Fitting a nanobody to a Tr-type G domain-containing protein

How does a binder grip a surface where greasy side chains lie among amides, hydroxyls and charges? It has to cover the nonpolar parts without leaving polar groups cut off from both water and a partner. The site considered here, on a Tr-type G domain-containing protein from Bacteroidota, poses that problem across helices, strands and loops. All structures and changes in binding described below are computed predictions, not measurements.

The target sequence is: MEIIVLEGHSNKGKTTTIGLLHQILLQNGGTSTNKQPLGGDQNDFSDIVVNYKNLKIAIFTMGDNSTSISQAIVQYDSLGCNFFICSLSTGTPKIRAHNRINQYQNTRIQKTLSSQNISENQANNNDANQLFQLI

The starting nanobody is: EVQLVESGGGLVQAGGSLRLFCAASGFTFSTLDLAWLRQAPGKRREWVALIFNKGITFYAKSVKDRFTISRDNAKNTVSLQMNSLKPEDTAIYFCAKFDMASPDFFSSWGQGTQVTVSS

This is the structural model for those sequences.
Amino acid sequence: MEIIVLEGHSNKGKTTTIGLLHQILLQNGGTSTNKQPLGGDQNDFSDIVVNYKNLKIAIFTMGDNSTSISQAIVQYDSLGCNFFICSLSTGTPKIRAHNRINQYQNTRIQKTLSSQNISENQANNNDANQLFQLI
Amino acid sequence: EVQLVESGGGLVQAGGSLRLFCAASGFTFSTLDLAWLRQAPGKRREWVALIFNKGITFYAKSVKDRFTISRDNAKNTVSLQMNSLKPEDTAIYFCAKFDMASPDFFSSWGQGTQVTVSS
Repeated sequence: MEIIVLEGHSNKGKTTTIGLLHQILLQNGGTSTNKQPLGGDQNDFSDIVVNYKNLKIAIFTMGDNSTSISQAIVQYDSLGCNFFICSLSTGTPKIRAHNRINQYQNTRIQKTLSSQNISENQANNNDANQLFQLI
Repeated sequence: EVQLVESGGGLVQAGGSLRLFCAASGFTFSTLDLAWLRQAPGKRREWVALIFNKGITFYAKSVKDRFTISRDNAKNTVSLQMNSLKPEDTAIYFCAKFDMASPDFFSSWGQGTQVTVSS
């Protein structure tokens, strides 16, 4: 299983960005198995997307809980997922999550923030397309 | 909370077939993701088949092409057709809710039904 991590500070559009990636996967022939809310104030969710490139693509956006991320990696690996795509908040150490992620082939993508030259929507769409290119 | 009751276990010869049933109550069945798991003597509980609420199925490598999970939303049942049974399939079989928000992904366990495969 390969792990793709979107890293950045809390409330900076990580969940929205992975939501855009989820829509891109569905638009490119992916099928949602059962998208589920994970709670919290960011509309966090999980899903397994199938049929895109004959892959099982796990999505898990609860990036502020190091134990939940570490457990989810093990569980989705056991289900035979090819990719695990998550967010990870950078405000605290997240030691359990980093240790688990580092046991796999992984790619870390830094969240692009809005600025005078880039709107939030542009930043999120650019990051979602970057994530999509890694699948 | 969902209540799950397994049935259809028994003794079968190697190479034989058996069909397990799981009856669900206490929740809207059509929204559930459901699984069969098994626990062999002295071993950890392992998942064998998973069916999502919309009918997509996953199988463990050890049972792929021999086991078929299916659901009947009209009868609030999930079933496991087990073909080409091996002595290694001997276990207590459990029906469970699959929930990605759960720490272990599986909850609301049934009592289990014994399957014994003689050589």

Residues are numbered sequentially along each chain, not by an antibody scheme. In the starting model, the binder's D33 in CDR1 hydrogen-bonds to target N34. In CDR2, F52 and I56 rest on target T33, while F58 lies against target I48, V50 and K56. From CDR3, M100 meets target D47, I48 and Y76, and F105 meets target Q75 and Y76. The binder's F98, F105 and framework W47 all touch target L79, and W47 also hydrogen-bonds to the backbone of target S78. Each mutant is made from the parent sequence, meaning the best design so far, and compared with it.

Compared with the parent sequence, does the N53S mutant have better predicted binding? No, it declines. In CDR2, N53 only grazes target T33 and N34, and serine makes no lasting contact. Although binder F52, M100 and F105 gain contacts, D33 loses its hydrogen bond and packing with target N34, so the asparagine may help position its neighbours.

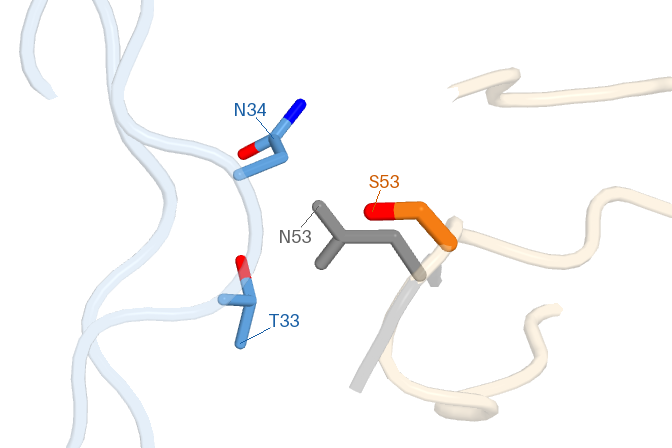
N53S is shown with the old side chain in gray, the new one in orange, and target T33 and N34 in blue. Here and below, any dashes link polar atoms that lie close in one sampled model; the text follows the consensus of the predictions, so the two can differ.

How would F105I change the binder's engagement with the target? It weakens the predicted engagement. The CDR3 phenylalanine spans target Q75, Y76 and L79, whereas isoleucine reaches only Q75. The broad ring probably covers this helix better, and new contacts from binder M100 and A101 do not make up the difference.

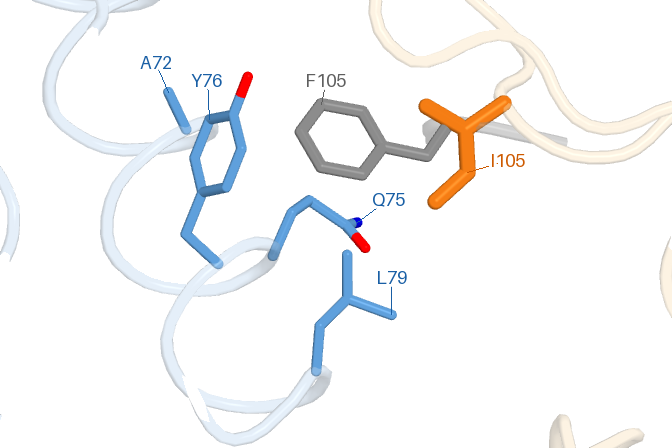
F105I is shown with target A72, Q75, Y76 and L79.

Does F52Y improve or worsen binding? It is predicted to worsen it greatly. F52 rests on target T33, but the mutant cannot be placed reliably on the target. The added hydroxyl may lack room or a partner, though there are no dependable contacts to confirm this.

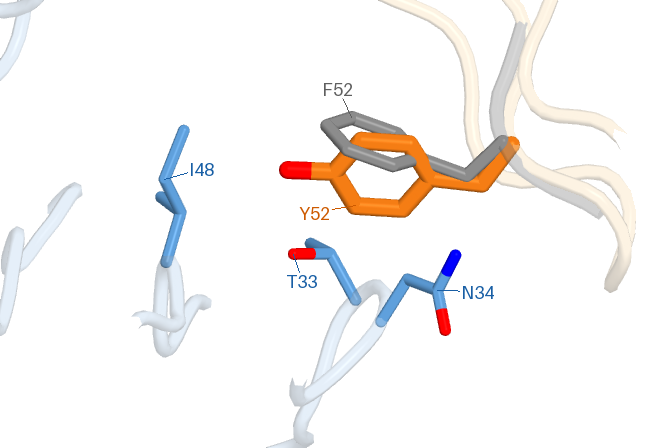
F52Y is laid onto the parent's pose beside target T33, N34 and I48.

Is M100R expected to bind better than the parent sequence? No, predicted binding falls sharply. Methionine lies against target D47, I48 and Y76, while arginine instead touches S46 and hydrogen-bonds to the N34 backbone. That bond seems poor payment for giving up nonpolar packing and bringing a charge into the interface.

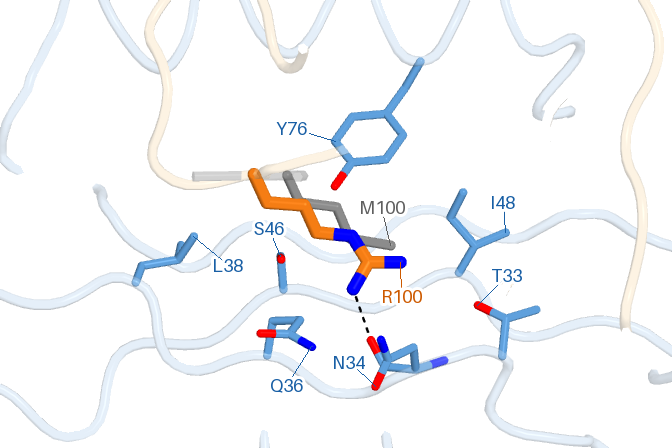
M100R is shown with target N34, S46, I48, Y76 and their neighbours.

What would F58S do to engagement? In the prediction, it weakens it severely. Serine removes the CDR2 ring that covers target I48, V50 and K56, and no trustworthy bound arrangement emerges. A small polar group is probably a poor match for this largely hydrocarbon patch.

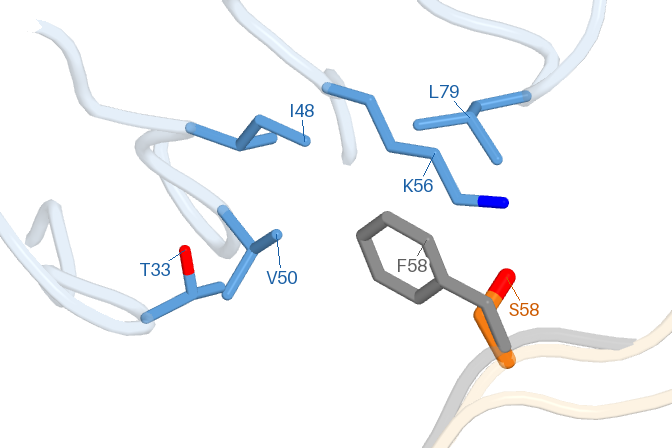
F58S is laid onto the parent's pose near target I48, V50 and K56.

Does F58I help or hurt binding? Neither; the prediction looks neutral, and the edit is not kept. Isoleucine retains target K56 but not I48 or V50, while binder F52 picks up target N34. An aromatic ring appears dispensable here if the replacement is nonpolar.

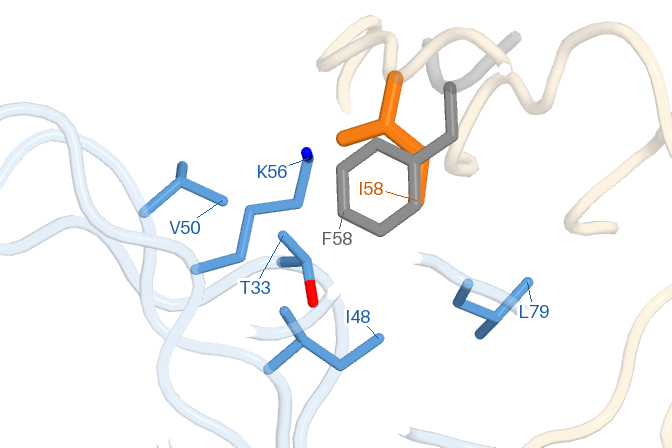
F58I is shown with target I48, V50 and K56.

Does F52M improve on the parent sequence? No, computed binding is far worse. Methionine touches target N34 in place of T33. Despite some new contacts elsewhere, binder W47 loses its bond to target S78, F58 leaves target V50, and F98 leaves target L79. The phenyl ring may therefore help seat the whole binder.

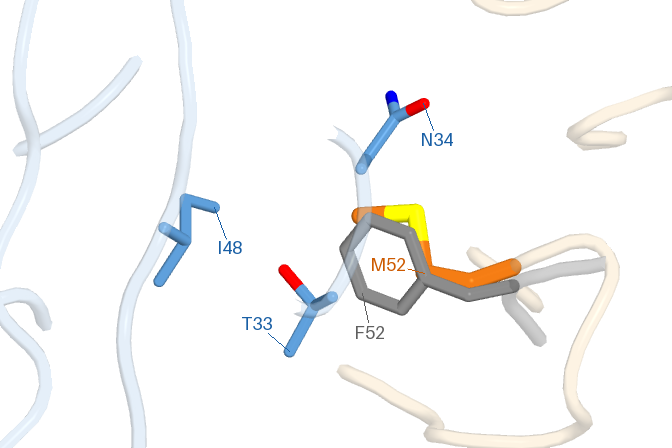
F52M is shown with target T33, N34 and I48.

How would F58R alter engagement? It is predicted to weaken it greatly. With arginine replacing the ring on target I48, V50 and K56, the model finds no convincing placement. A positive charge plausibly suits neither the two hydrocarbon side chains nor the lysine.

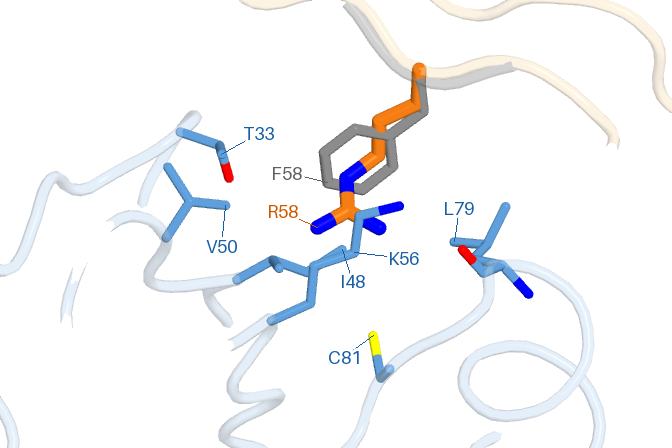
F58R is laid onto the parent's pose near target I48, V50 and K56.

Is binding better or worse with A101W? Much worse, by prediction. This CDR3 alanine only brushes target Q36 and L38, while tryptophan settles against L38, and binder F52 and M100 also gain contacts. The contacts do not explain the loss, although so large a ring might strain the loop.

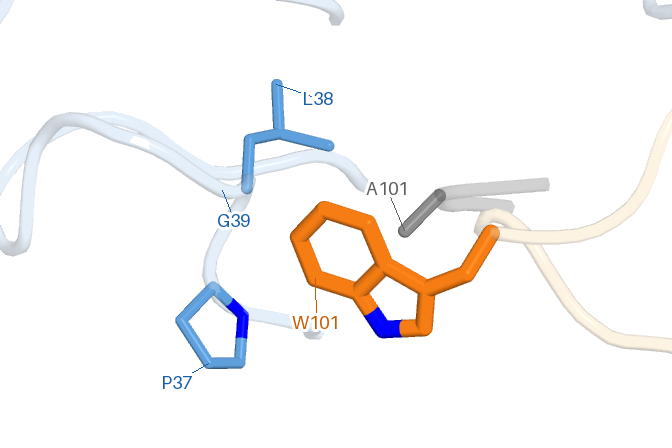
A101W is shown with target P37, L38 and G39.

Against the parent sequence, does F58Y have improved binding? No, predicted binding drops steeply. Phenylalanine sits on target I48, V50 and K56, but the tyrosine mutant has no well-defined position on the target. The only addition is a hydroxyl, which suggests that polarity is costly at this spot.

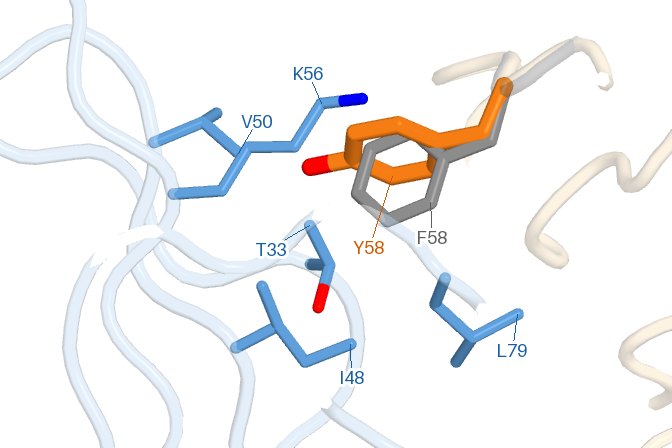
F58Y is laid onto the parent's pose near target I48, V50 and K56.

How would I56L affect engagement? It greatly weakens the modelled engagement. Both isomers touch target T33 from CDR2, but the mutant loses the same W47, F58 and F98 interactions as F52M does, while gaining others. Moving the side chain's branch point may be enough to shift how the binder sits.

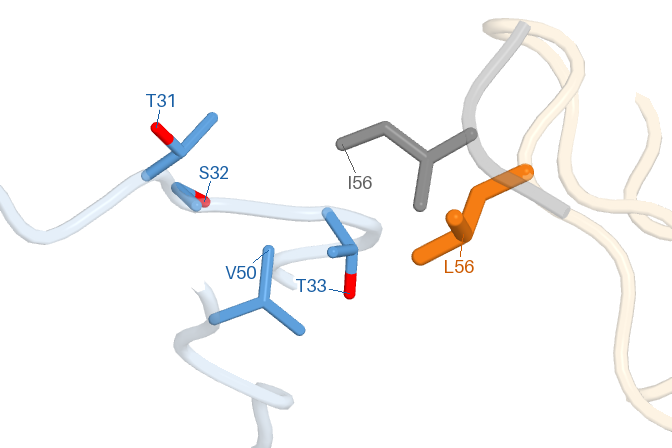
I56L is shown with target T31, S32, T33 and V50.

Does F58L improve or worsen binding? Neither; predicted binding is about the same. Like isoleucine, leucine keeps target K56 and lets go of I48 and V50. Binder F52 gains target N34, and M100 trades target Y76 for Q36. Again a sizeable nonpolar side chain seems sufficient, but the edit is not adopted.

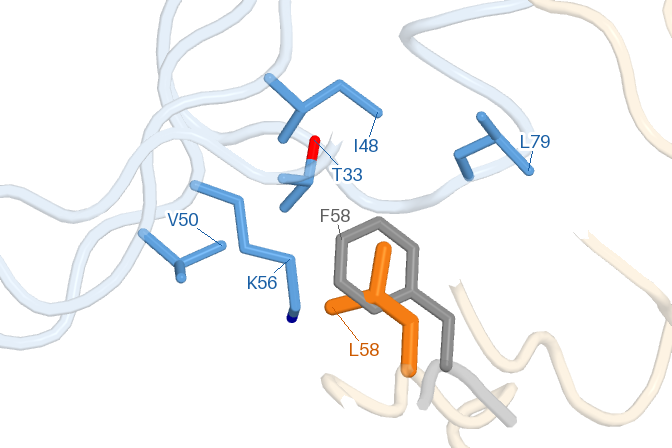
F58L is shown with target I48, V50 and K56.

Does the L50I mutant outdo the parent sequence? No, computed binding is on a par. Either side chain at this CDR2 position only skims target L79, which may be why the swap matters little. A backbone hydrogen bond from binder P103 to target Q71 appears without evident benefit. The parent sequence is still the starting one.

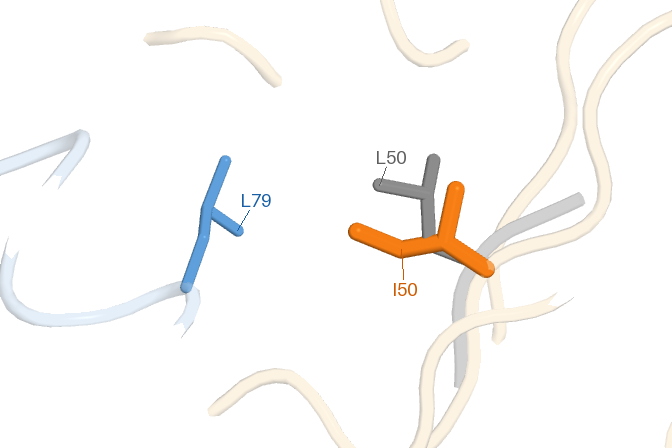
L50I is shown with target L79.

How would D104K change engagement? It strengthens the predicted engagement, and the mutant becomes the parent sequence. In CDR3, D104 hydrogen-bonds through its backbone to target Q75, which the lysine scarcely reaches. Binder M100 and A101 now lie against target Q36, though M100 leaves target Y76. The gain may come from a resettled loop or its altered charge, since the lysine forms no salt bridge.

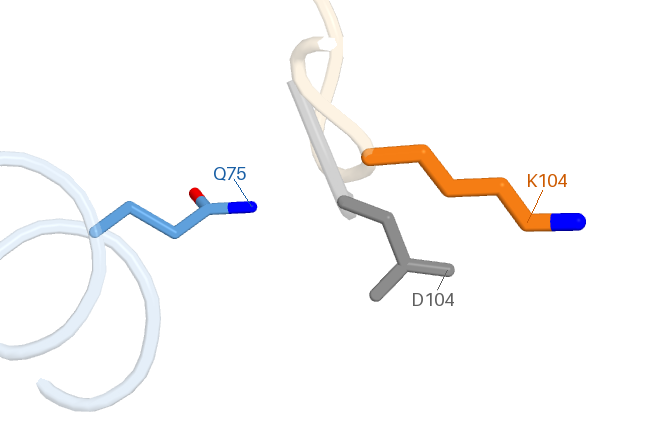
D104K is shown with target Q75.

With K104 in place, does F58Y help or hurt? It hurts predicted binding badly. Tyrosine keeps target K56 but loses I48 and V50, and binder M100 slips off target Q36. Leucine and isoleucine give up I48 and V50 without penalty, so the hydroxyl is the likelier cause. F58 stays.

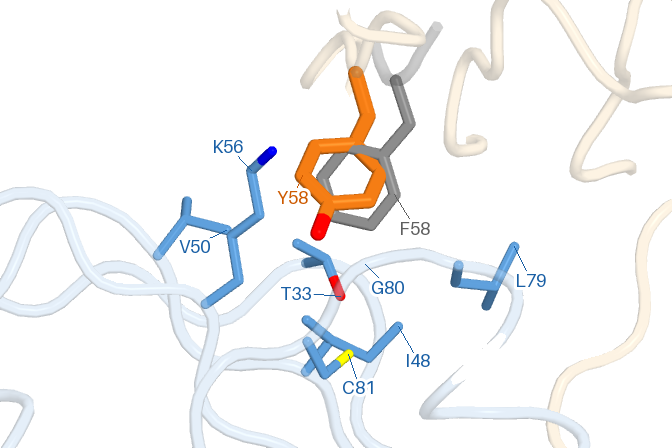
F58Y is shown with target I48, V50, K56, L79 and their neighbours.

Compared with the parent sequence, does D99S bind better? Yes, predicted binding improves, and the edit is kept. Both aspartate and serine at this CDR3 position make only glancing contact with target Q36. The change shows next door, where binder M100 swaps packing on target S46 for a backbone hydrogen bond to it and gains contact with target I48 and Y76. Removing the carboxylate may let the loop seat its methionine better.

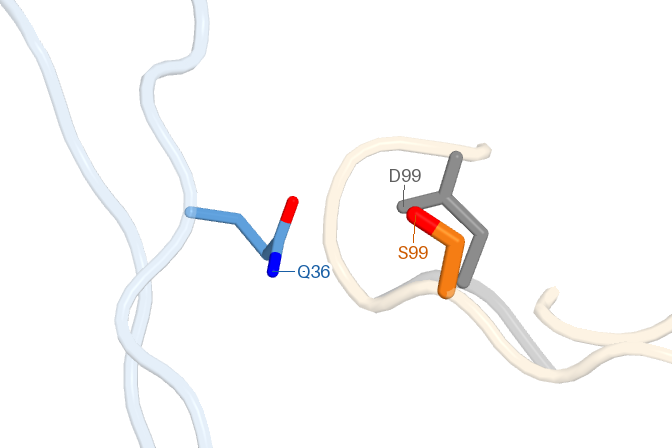
D99S is shown with target Q36.

The best design overall is D99S/D104K, which is predicted to bind far better than the start and has a confidently modelled interface. Its sequence is: EVQLVESGGGLVQAGGSLRLFCAASGFTFSTLDLAWLRQAPGKRREWVALIFNKGITFYAKSVKDRFTISRDNAKNTVSLQMNSLKPEDTAIYFCAKFSMASPKFFSSWGQGTQVTVSS

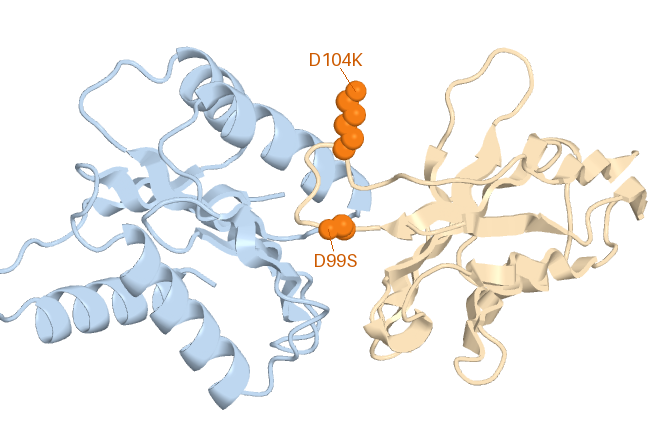
The final complex is shown with the target in pale blue, the binder in pale orange, and the D99S/D104K side chains as orange spheres.

What, then, does this target want from a binder? The predictions favor a nonpolar core with hydrogen bonds around it. Binder W47, F98 and F105 gather on target L79, with the ring of F105 also covering Q75 and Y76. M100 supplies a flexible, uncharged chain for target I48 and Y76. Position 58 does best with a sizeable nonpolar residue, whether phenylalanine, leucine or isoleucine, while near target T33 the particular shapes of F52 and I56 are preferred. In the final model, binder D33 bonds to target N34, W47 to target S78, and the backbones of P103 and K104 to target Q75.

The predictions disfavor polar or charged side chains at binder position 58, arginine at 100, tryptophan at 101, serine at 53, and even the conservative swaps tried at 52 and 56. They favor serine at 99 and lysine at 104 over the original aspartates, giving a less acidic CDR3 that leaves the nonpolar side chains of the interface intact.